# Shaping a minibinder against a Legionella InaA family protein

The surface covered by the binder consisted mostly of two β-strands, with a helix and short loops nearby. It belonged to the target, a lipopolysaccharide kinase InaA family protein from Legionella pneumophila, of which the sequence here may represent one domain. All structures and binding effects were model predictions, and experiments might show otherwise.

Target sequence: MSKSRRSFEYAEYLRYLNILTPRPIAYIEVFSKMRLYQSYYITEYYAYDFSIRELINMNLNDRDKILRLFVQFTYDMHQKGILHLDNSPGNTLIRRKGNGLEFCVVDINRLKIGNVSLELGISNFNRISTDHEIVEVIADEYAKLTKSNQKDCLTTLWKHIKKYRLYPN

Starting binder, 70 residues: MARLKPSDIPDQVKELPNGEPQPVPGAQLAEVIRIILEDAAKEKGKRPTAEIVNEADGLVVIQKDSPDDD

Folding the sequences together gives this model.
Amino acid sequence: MSKSRRSFEYAEYLRYLNILTPRPIAYIEVFSKMRLYQSYYITEYYAYDFSIRELINMNLNDRDKILRLFVQFTYDMHQKGILHLDNSPGNTLIRRKGNGLEFCVVDINRLKIGNVSLELGISNFNRISTDHEIVEVIADEYAKLTKSNQKDCLTTLWKHIKKYRLYPN
Amino acid sequence: MARLKPSDIPDQVKELPNGEPQPVPGAQLAEVIRIILEDAAKEKGKRPTAEIVNEADGLVVIQKDSPDDD
């Protein structure tokens, strides 16, 4: 199954679970002598105001409040059995809507589907930032959502951040 | 988004970068898909397949990928 077909099918599944990703329109697969040669994934454009990358790198207004909402959005995915394996800061898009924010996940060709343990769920934030204040906000919110120990969550998150910096994929 | 001239669409399809999402006006999507499918069908040993489940009214995003890309 191609990367593009996988993205298409995952997008349908995410949207069925009420997890927002750009609306899938099509995929195209081109085979050469029984082997996948090329694929294309086509979606609606999702108009957004910023991503988690801009939130962090530009230190946007209400940063910590928005980070907690991002953690809540990601925890909702985890509760629904979805772990986004490419959860870089640029892959969560944010649109302002009335008094609130809309979160939309992209680059979804790699998902792990199944029960998300506490350690696995915390590890999903290992690519977001190395700034101590930001990491503390993320771990604190995840600990609250999971009713777990904040210090343990923080220690676990730093373990995975350091591991990722040594072996980035 | 800059609108493509109809005469530029075949060249734009050939120049699509791997792994990078590219915006396209939705009105041009059918022509882009047609070019991809026709070019693949002309080459010996290549067989295109496609699934199209939605129509697009505005801007769309196309991402071209090769097998075994990370």

The binder's second strand formed backbone hydrogen bonds along the target's Tyr27 to Phe31, and its third strand did likewise along Ser39 to Thr43. Its second helix covered the target's Ile28, Val30, Tyr40 and Ile42. Each step applied mutations to the incumbent, the best binder so far.

## Step 1: Ile36Val/Asp65Arg

Ile36Val/Asp65Arg was expected to weaken binding greatly. In the binder's second helix, Ile36 had touched the target's Ile28 and Tyr40, but the shorter valine reached only Ile28. In the third strand, arginine traded aspartate's salt bridge with the target's Lys3 for one with the target's Asp107. The binder also shifted position. Either mutation could have been responsible, and both were dropped.

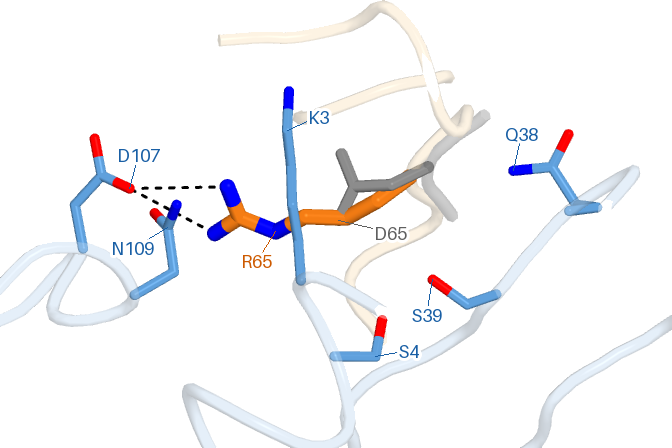
Asp65Arg near the target's Lys3, Gln38, Ser39 and Asp107, with the old side chain gray, the new one orange and target residues blue. The close-ups each come from a single predicted structure, whose polar contacts are dashed; only those that persist from model to model count as bonds in the text.

## Step 2: Glu51Phe

As far as predicted binding went, Glu51Phe was beneficial. In the binder's second strand, phenylalanine gave up glutamate's side-chain hydrogen bond to the target's Tyr27, but kept the backbone bond and lay against both Tyr27 and Phe8. A ring plausibly suited this aromatic patch better than a carboxylate. The binder's Asn54 also gained a backbone bond to the target's Ile25. This variant became the incumbent.

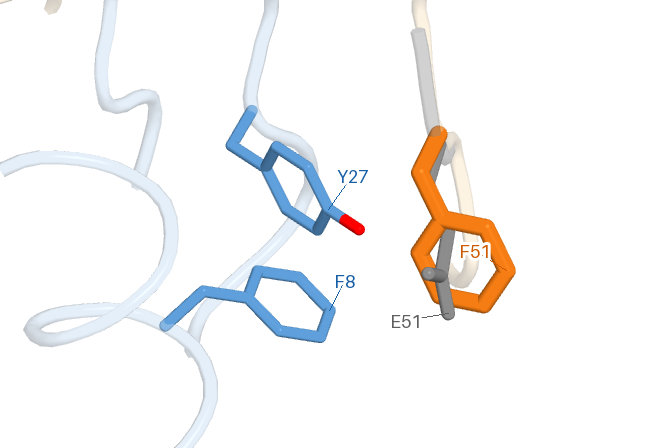
Glu51Phe with the target's Phe8 and Tyr27.

## Step 3: Ile33Met/Asp65Met

When Ile33Met/Asp65Met was introduced, the modelled complex was much weaker. Helix position 33 kept the target's Ile28 but exchanged Ile42 for Ala26. Met65 stayed against the target's Lys3 and also reached Ser4 and Tyr41. Losing the Ile42 contact or the negative charge may have outweighed these additions, but the effects could not be separated. The incumbent stayed.

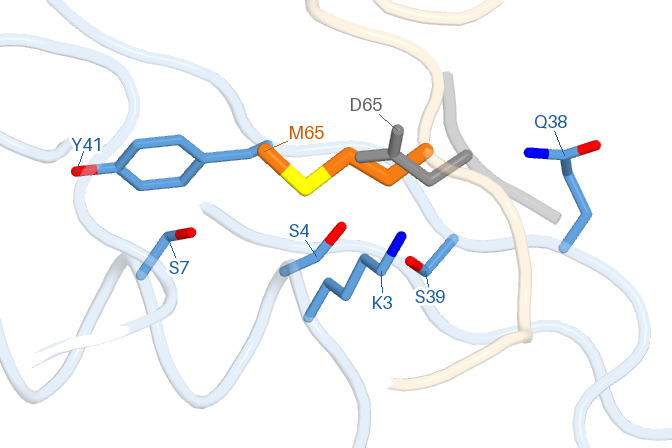
Asp65Met with the target's Lys3, Ser4, Gln38, Ser39 and Tyr41.

## Step 4: Val60Ile

By the model's reckoning, the Val60Ile variant was a weaker binder than the incumbent. Both side chains at this third-strand position touched the target's Ile25 and Ile42. Elsewhere, the binder's Leu29 gained contact with Ile25, but its Asn54 lost the backbone bond to that residue and its Ile62 left the target's Tyr40. The extra carbon may have crowded a snug site, and valine was retained.

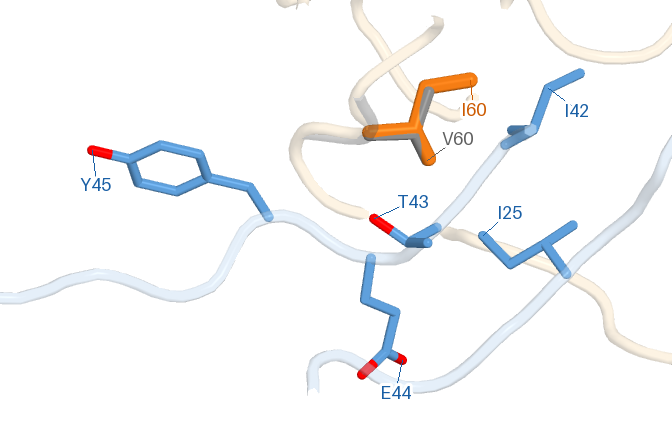
Val60Ile beside the target's Ile25 and Ile42.

## Step 5: Asn54Arg/Pro67Ala

The predicted binding verdict on Asn54Arg/Pro67Ala was an improvement. In a binder loop, Arg54 gave up asparagine's hydrogen bonds to the target's Arg23, Pro24 and Ile25. It still rested against Arg23 and Ile25 and formed a salt bridge with the target's Glu44, despite Arg23's like charge.

Near the binder's C-terminus, Ala67 lost proline's contact with the target's Leu36 but gained a backbone hydrogen bond with Tyr37, plausibly because alanine has the amide hydrogen that proline lacks. Either mutation could have helped, and both were carried into the new incumbent.

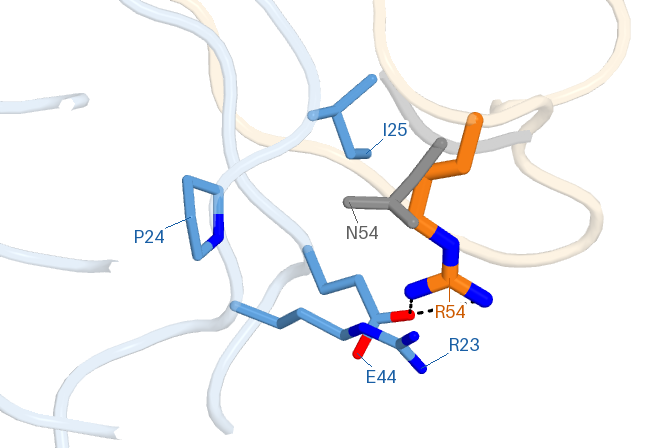
Asn54Arg with the target's Arg23, Pro24, Ile25 and Glu44.

## Step 6: Arg47Val/Thr49Val

For the Arg47Val/Thr49Val variant, predicted binding persisted essentially unchanged. These second-strand positions kept their backbone bonds to the target's Phe31 and Glu29, respectively, and Val49 added side-chain contact with Phe31. The main chain seemed to do most of the work here. Neither mutation was kept.

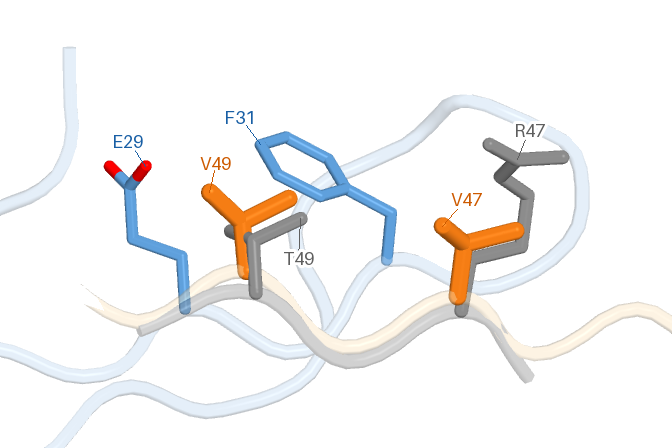
Arg47Val/Thr49Val opposite the target's Glu29 and Phe31.

## Step 7: Ala50Pro

Ala50Pro was expected to weaken binding. Both residues only grazed the target's Tyr27 and Ile28, so direct contacts did not explain the decline. Proline restricts the backbone and cannot donate a hydrogen bond, which may have strained the binder's second strand. Alanine stayed.

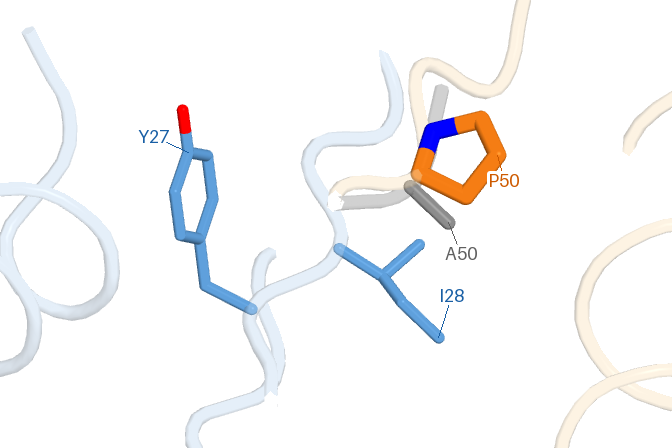
Ala50Pro near the target's Tyr27 and Ile28.

## Step 8: Ala50Pro/Gln63Lys

In terms of computed binding, Ala50Pro/Gln63Lys was strongly detrimental. Lys63, in the third strand, kept the backbone bond to the target's Tyr41 and added a salt bridge with Asp107. However, the binder's Leu16 and Lys46 lost contact with the target's Tyr40 and Val30, respectively, and its Asp65 lost the salt bridge to Lys3. Given the previous step, proline probably contributed. The pair was discarded.

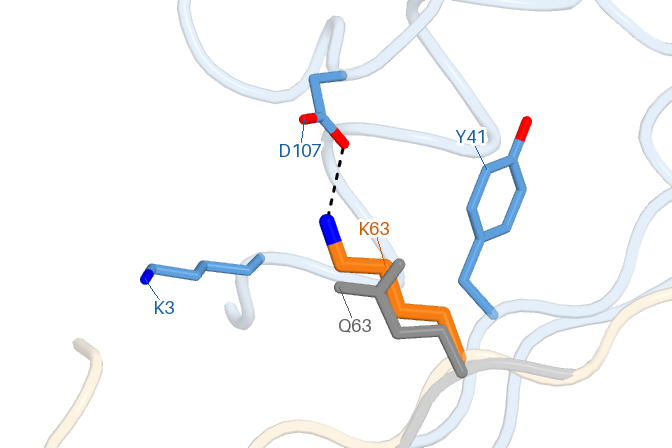
Gln63Lys with the target's Lys3, Tyr41 and Asp107.

## Step 9: Asp65Ile

When Asp65Ile was introduced, the predicted complex was weaker. Isoleucine still touched the target's Lys3 and kept the backbone bond to Ser39, but it could not form aspartate's salt bridge with Lys3. That uncompensated loss was the likely cost, and aspartate remained.

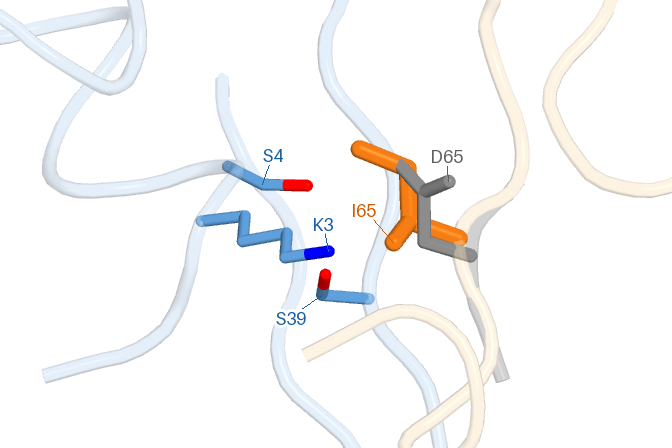
Asp65Ile with the target's Lys3, Ser4 and Ser39.

## Step 10: Arg47Lys/Thr49Val

The model reckoned the Arg47Lys/Thr49Val variant about as good a binder as the incumbent. Lys47 preserved the positive charge and the backbone bond to the target's Phe31, while Val49 again leaned against that ring. Position 47 appeared tolerant, but the incumbent stood.

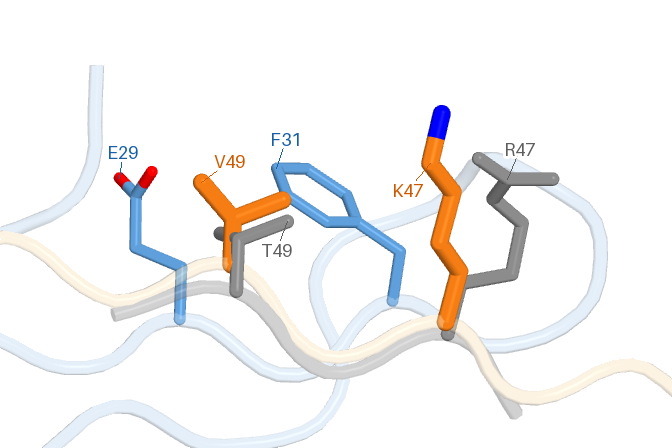
Arg47Lys/Thr49Val alongside the target's Glu29 and Phe31.

## Step 11: Lys46Leu/Arg47Lys

The computed verdict on Lys46Leu/Arg47Lys was that binding worsened. At the start of the second strand, leucine touched the target's Val30, Ser32 and Tyr37, just as lysine had, and position 47 kept its backbone bond. The binder's terminal Asp70 even gained contacts with the target's Ser2 and Lys3, so the contacts offered no explanation. Lys47 had been tolerated in step 10, which cast suspicion on Leu46 without isolating it. Both were dropped.

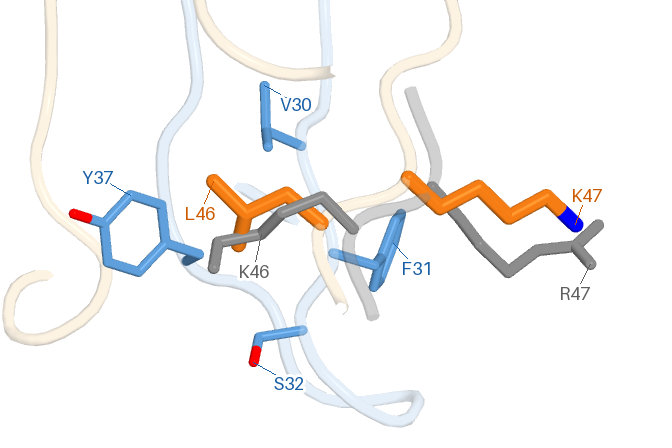
Lys46Leu/Arg47Lys with the target's Val30, Phe31, Ser32 and Tyr37.

## Step 12: Thr49Val

For the Thr49Val variant, modelled binding stayed about the same. Swapping a hydroxyl for a methyl preserved the backbone bond to the target's Glu29 and added contact with Phe31. Even in isolation, that contact brought no evident benefit, so threonine stayed.

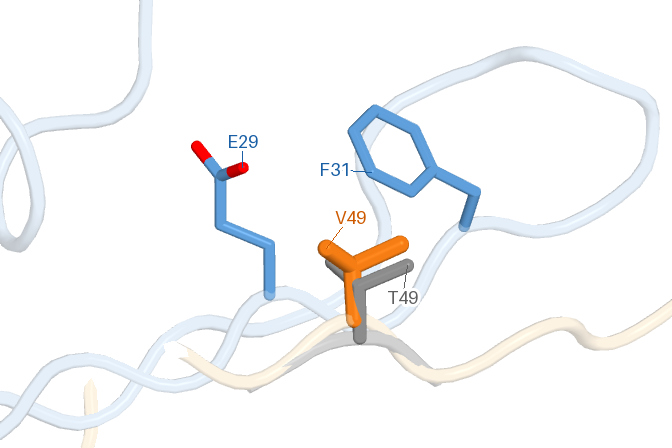
Thr49Val with the target's Glu29 and Phe31.

## Step 13: Asp65Trp

Asp65Trp was expected to leave binding much as it was. Tryptophan lost the salt bridge to the target's Lys3, but spread across Lys3, Ser4 and Tyr41 while keeping the backbone bond to Ser39. Its broad ring may have repaid the loss as isoleucine could not. Methionine had reached the same residues in step 3, but its accompanying mutation clouded that comparison. Aspartate was retained.

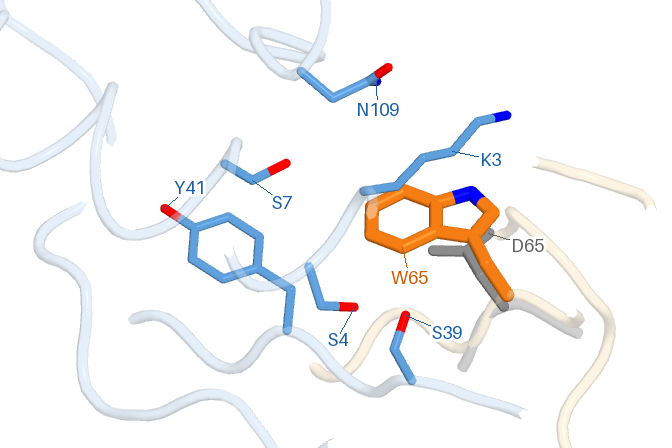
Asp65Trp with the target's Lys3, Ser4, Ser39 and Tyr41.

## Step 14: Gln63Lys

As far as predicted binding went, Gln63Lys was neutral. Lysine kept the backbone bond to the target's Tyr41 and again paired with Asp107, perhaps gaining little because charged groups must shed water to meet. The steep decline in step 8 therefore seemed to require the proline. Glutamine stayed.

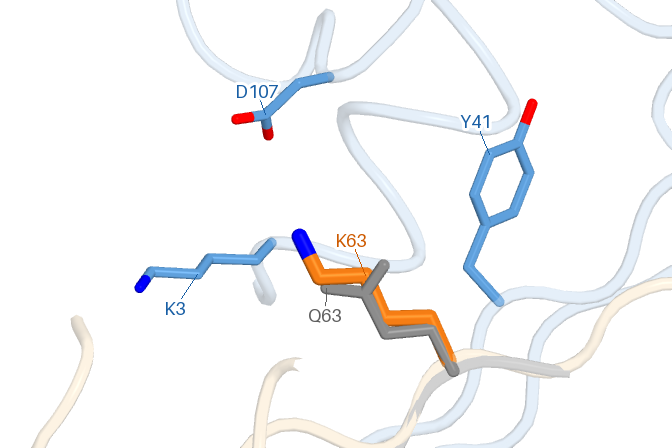
Gln63Lys near the target's Lys3, Tyr41 and Asp107.

## Step 15: Ile52Val

When Ile52Val was introduced, the modelled complex was hardly different. Both side chains at this second-strand position touched the target's Ala26, suggesting that isoleucine's extra carbon was dispensable. The incumbent was unchanged.

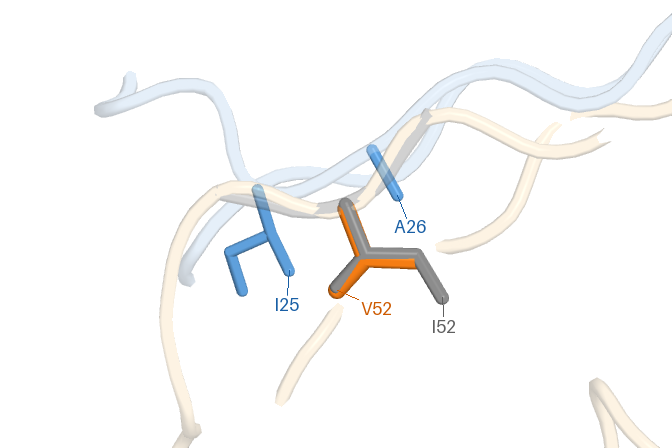
Ile52Val beside the target's Ile25 and Ala26.

## Step 16: Ala50Ser/Phe51Tyr

By the model's reckoning, Ala50Ser/Phe51Tyr bound more weakly than the incumbent. Ser50, like alanine, merely brushed the target's Tyr27 and Ile28, and Tyr51 retained phenylalanine's contacts with Phe8 and Tyr27. Each mutation added a hydroxyl without a new hydrogen bond to the target, a possible cost in nonpolar surroundings. Neither could be blamed individually, and both were discarded.

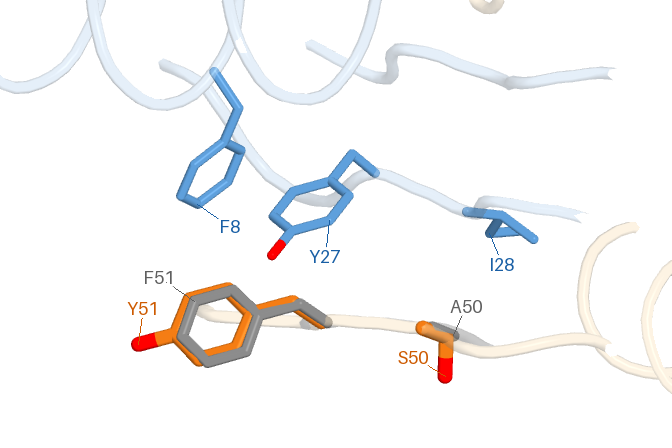
Ala50Ser/Phe51Tyr with the target's Phe8, Tyr27 and Ile28.

## The final design

The best design overall carried Glu51Phe/Asn54Arg/Pro67Ala. It was predicted to bind far better than the starting design, with a confidently modelled interface.

Final sequence: MARLKPSDIPDQVKELPNGEPQPVPGAQLAEVIRIILEDAAKEKGKRPTAFIVREADGLVVIQKDSADDD

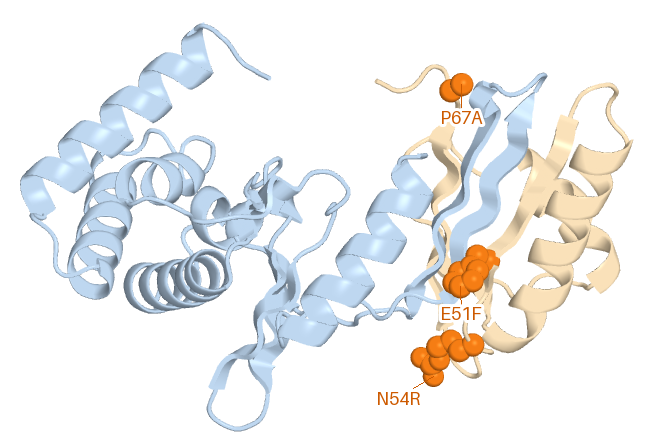
The whole final complex, with the target pale blue, the binder pale orange and side chains differing from the start as orange spheres.

## What this target wanted from a binder

The predictions favored two binder strands bonded to the target's backbone, with hydrophobic side chains covering its Ile25, Ile28, Tyr40 and Ile42. The binder's Leu29, Ile33, Ile36, Val60 and Ile62 supplied much of that cover. Valine was preferred to isoleucine at 60, and replacements at 33 and 36 fared badly, though only in combination with mutations at 65.

The clearest single predicted gain came from phenylalanine at binder position 51, against the target's Phe8 and Tyr27. Arg54, facing the target's Glu44, and Ala67, bonded to its Tyr37, were favored as a pair. Position 65 suited either aspartate, which paired with the target's Lys3, or a broad tryptophan ring. Binder positions 47, 49, 52 and 63 tolerated the substitutions tried without clear gain.

The predictions argued against proline at 50 and isoleucine at 65 and, less certainly, against leucine at 46 and added hydroxyls at 50 and 51. An extra contact or salt bridge alone was no guarantee of tighter predicted binding.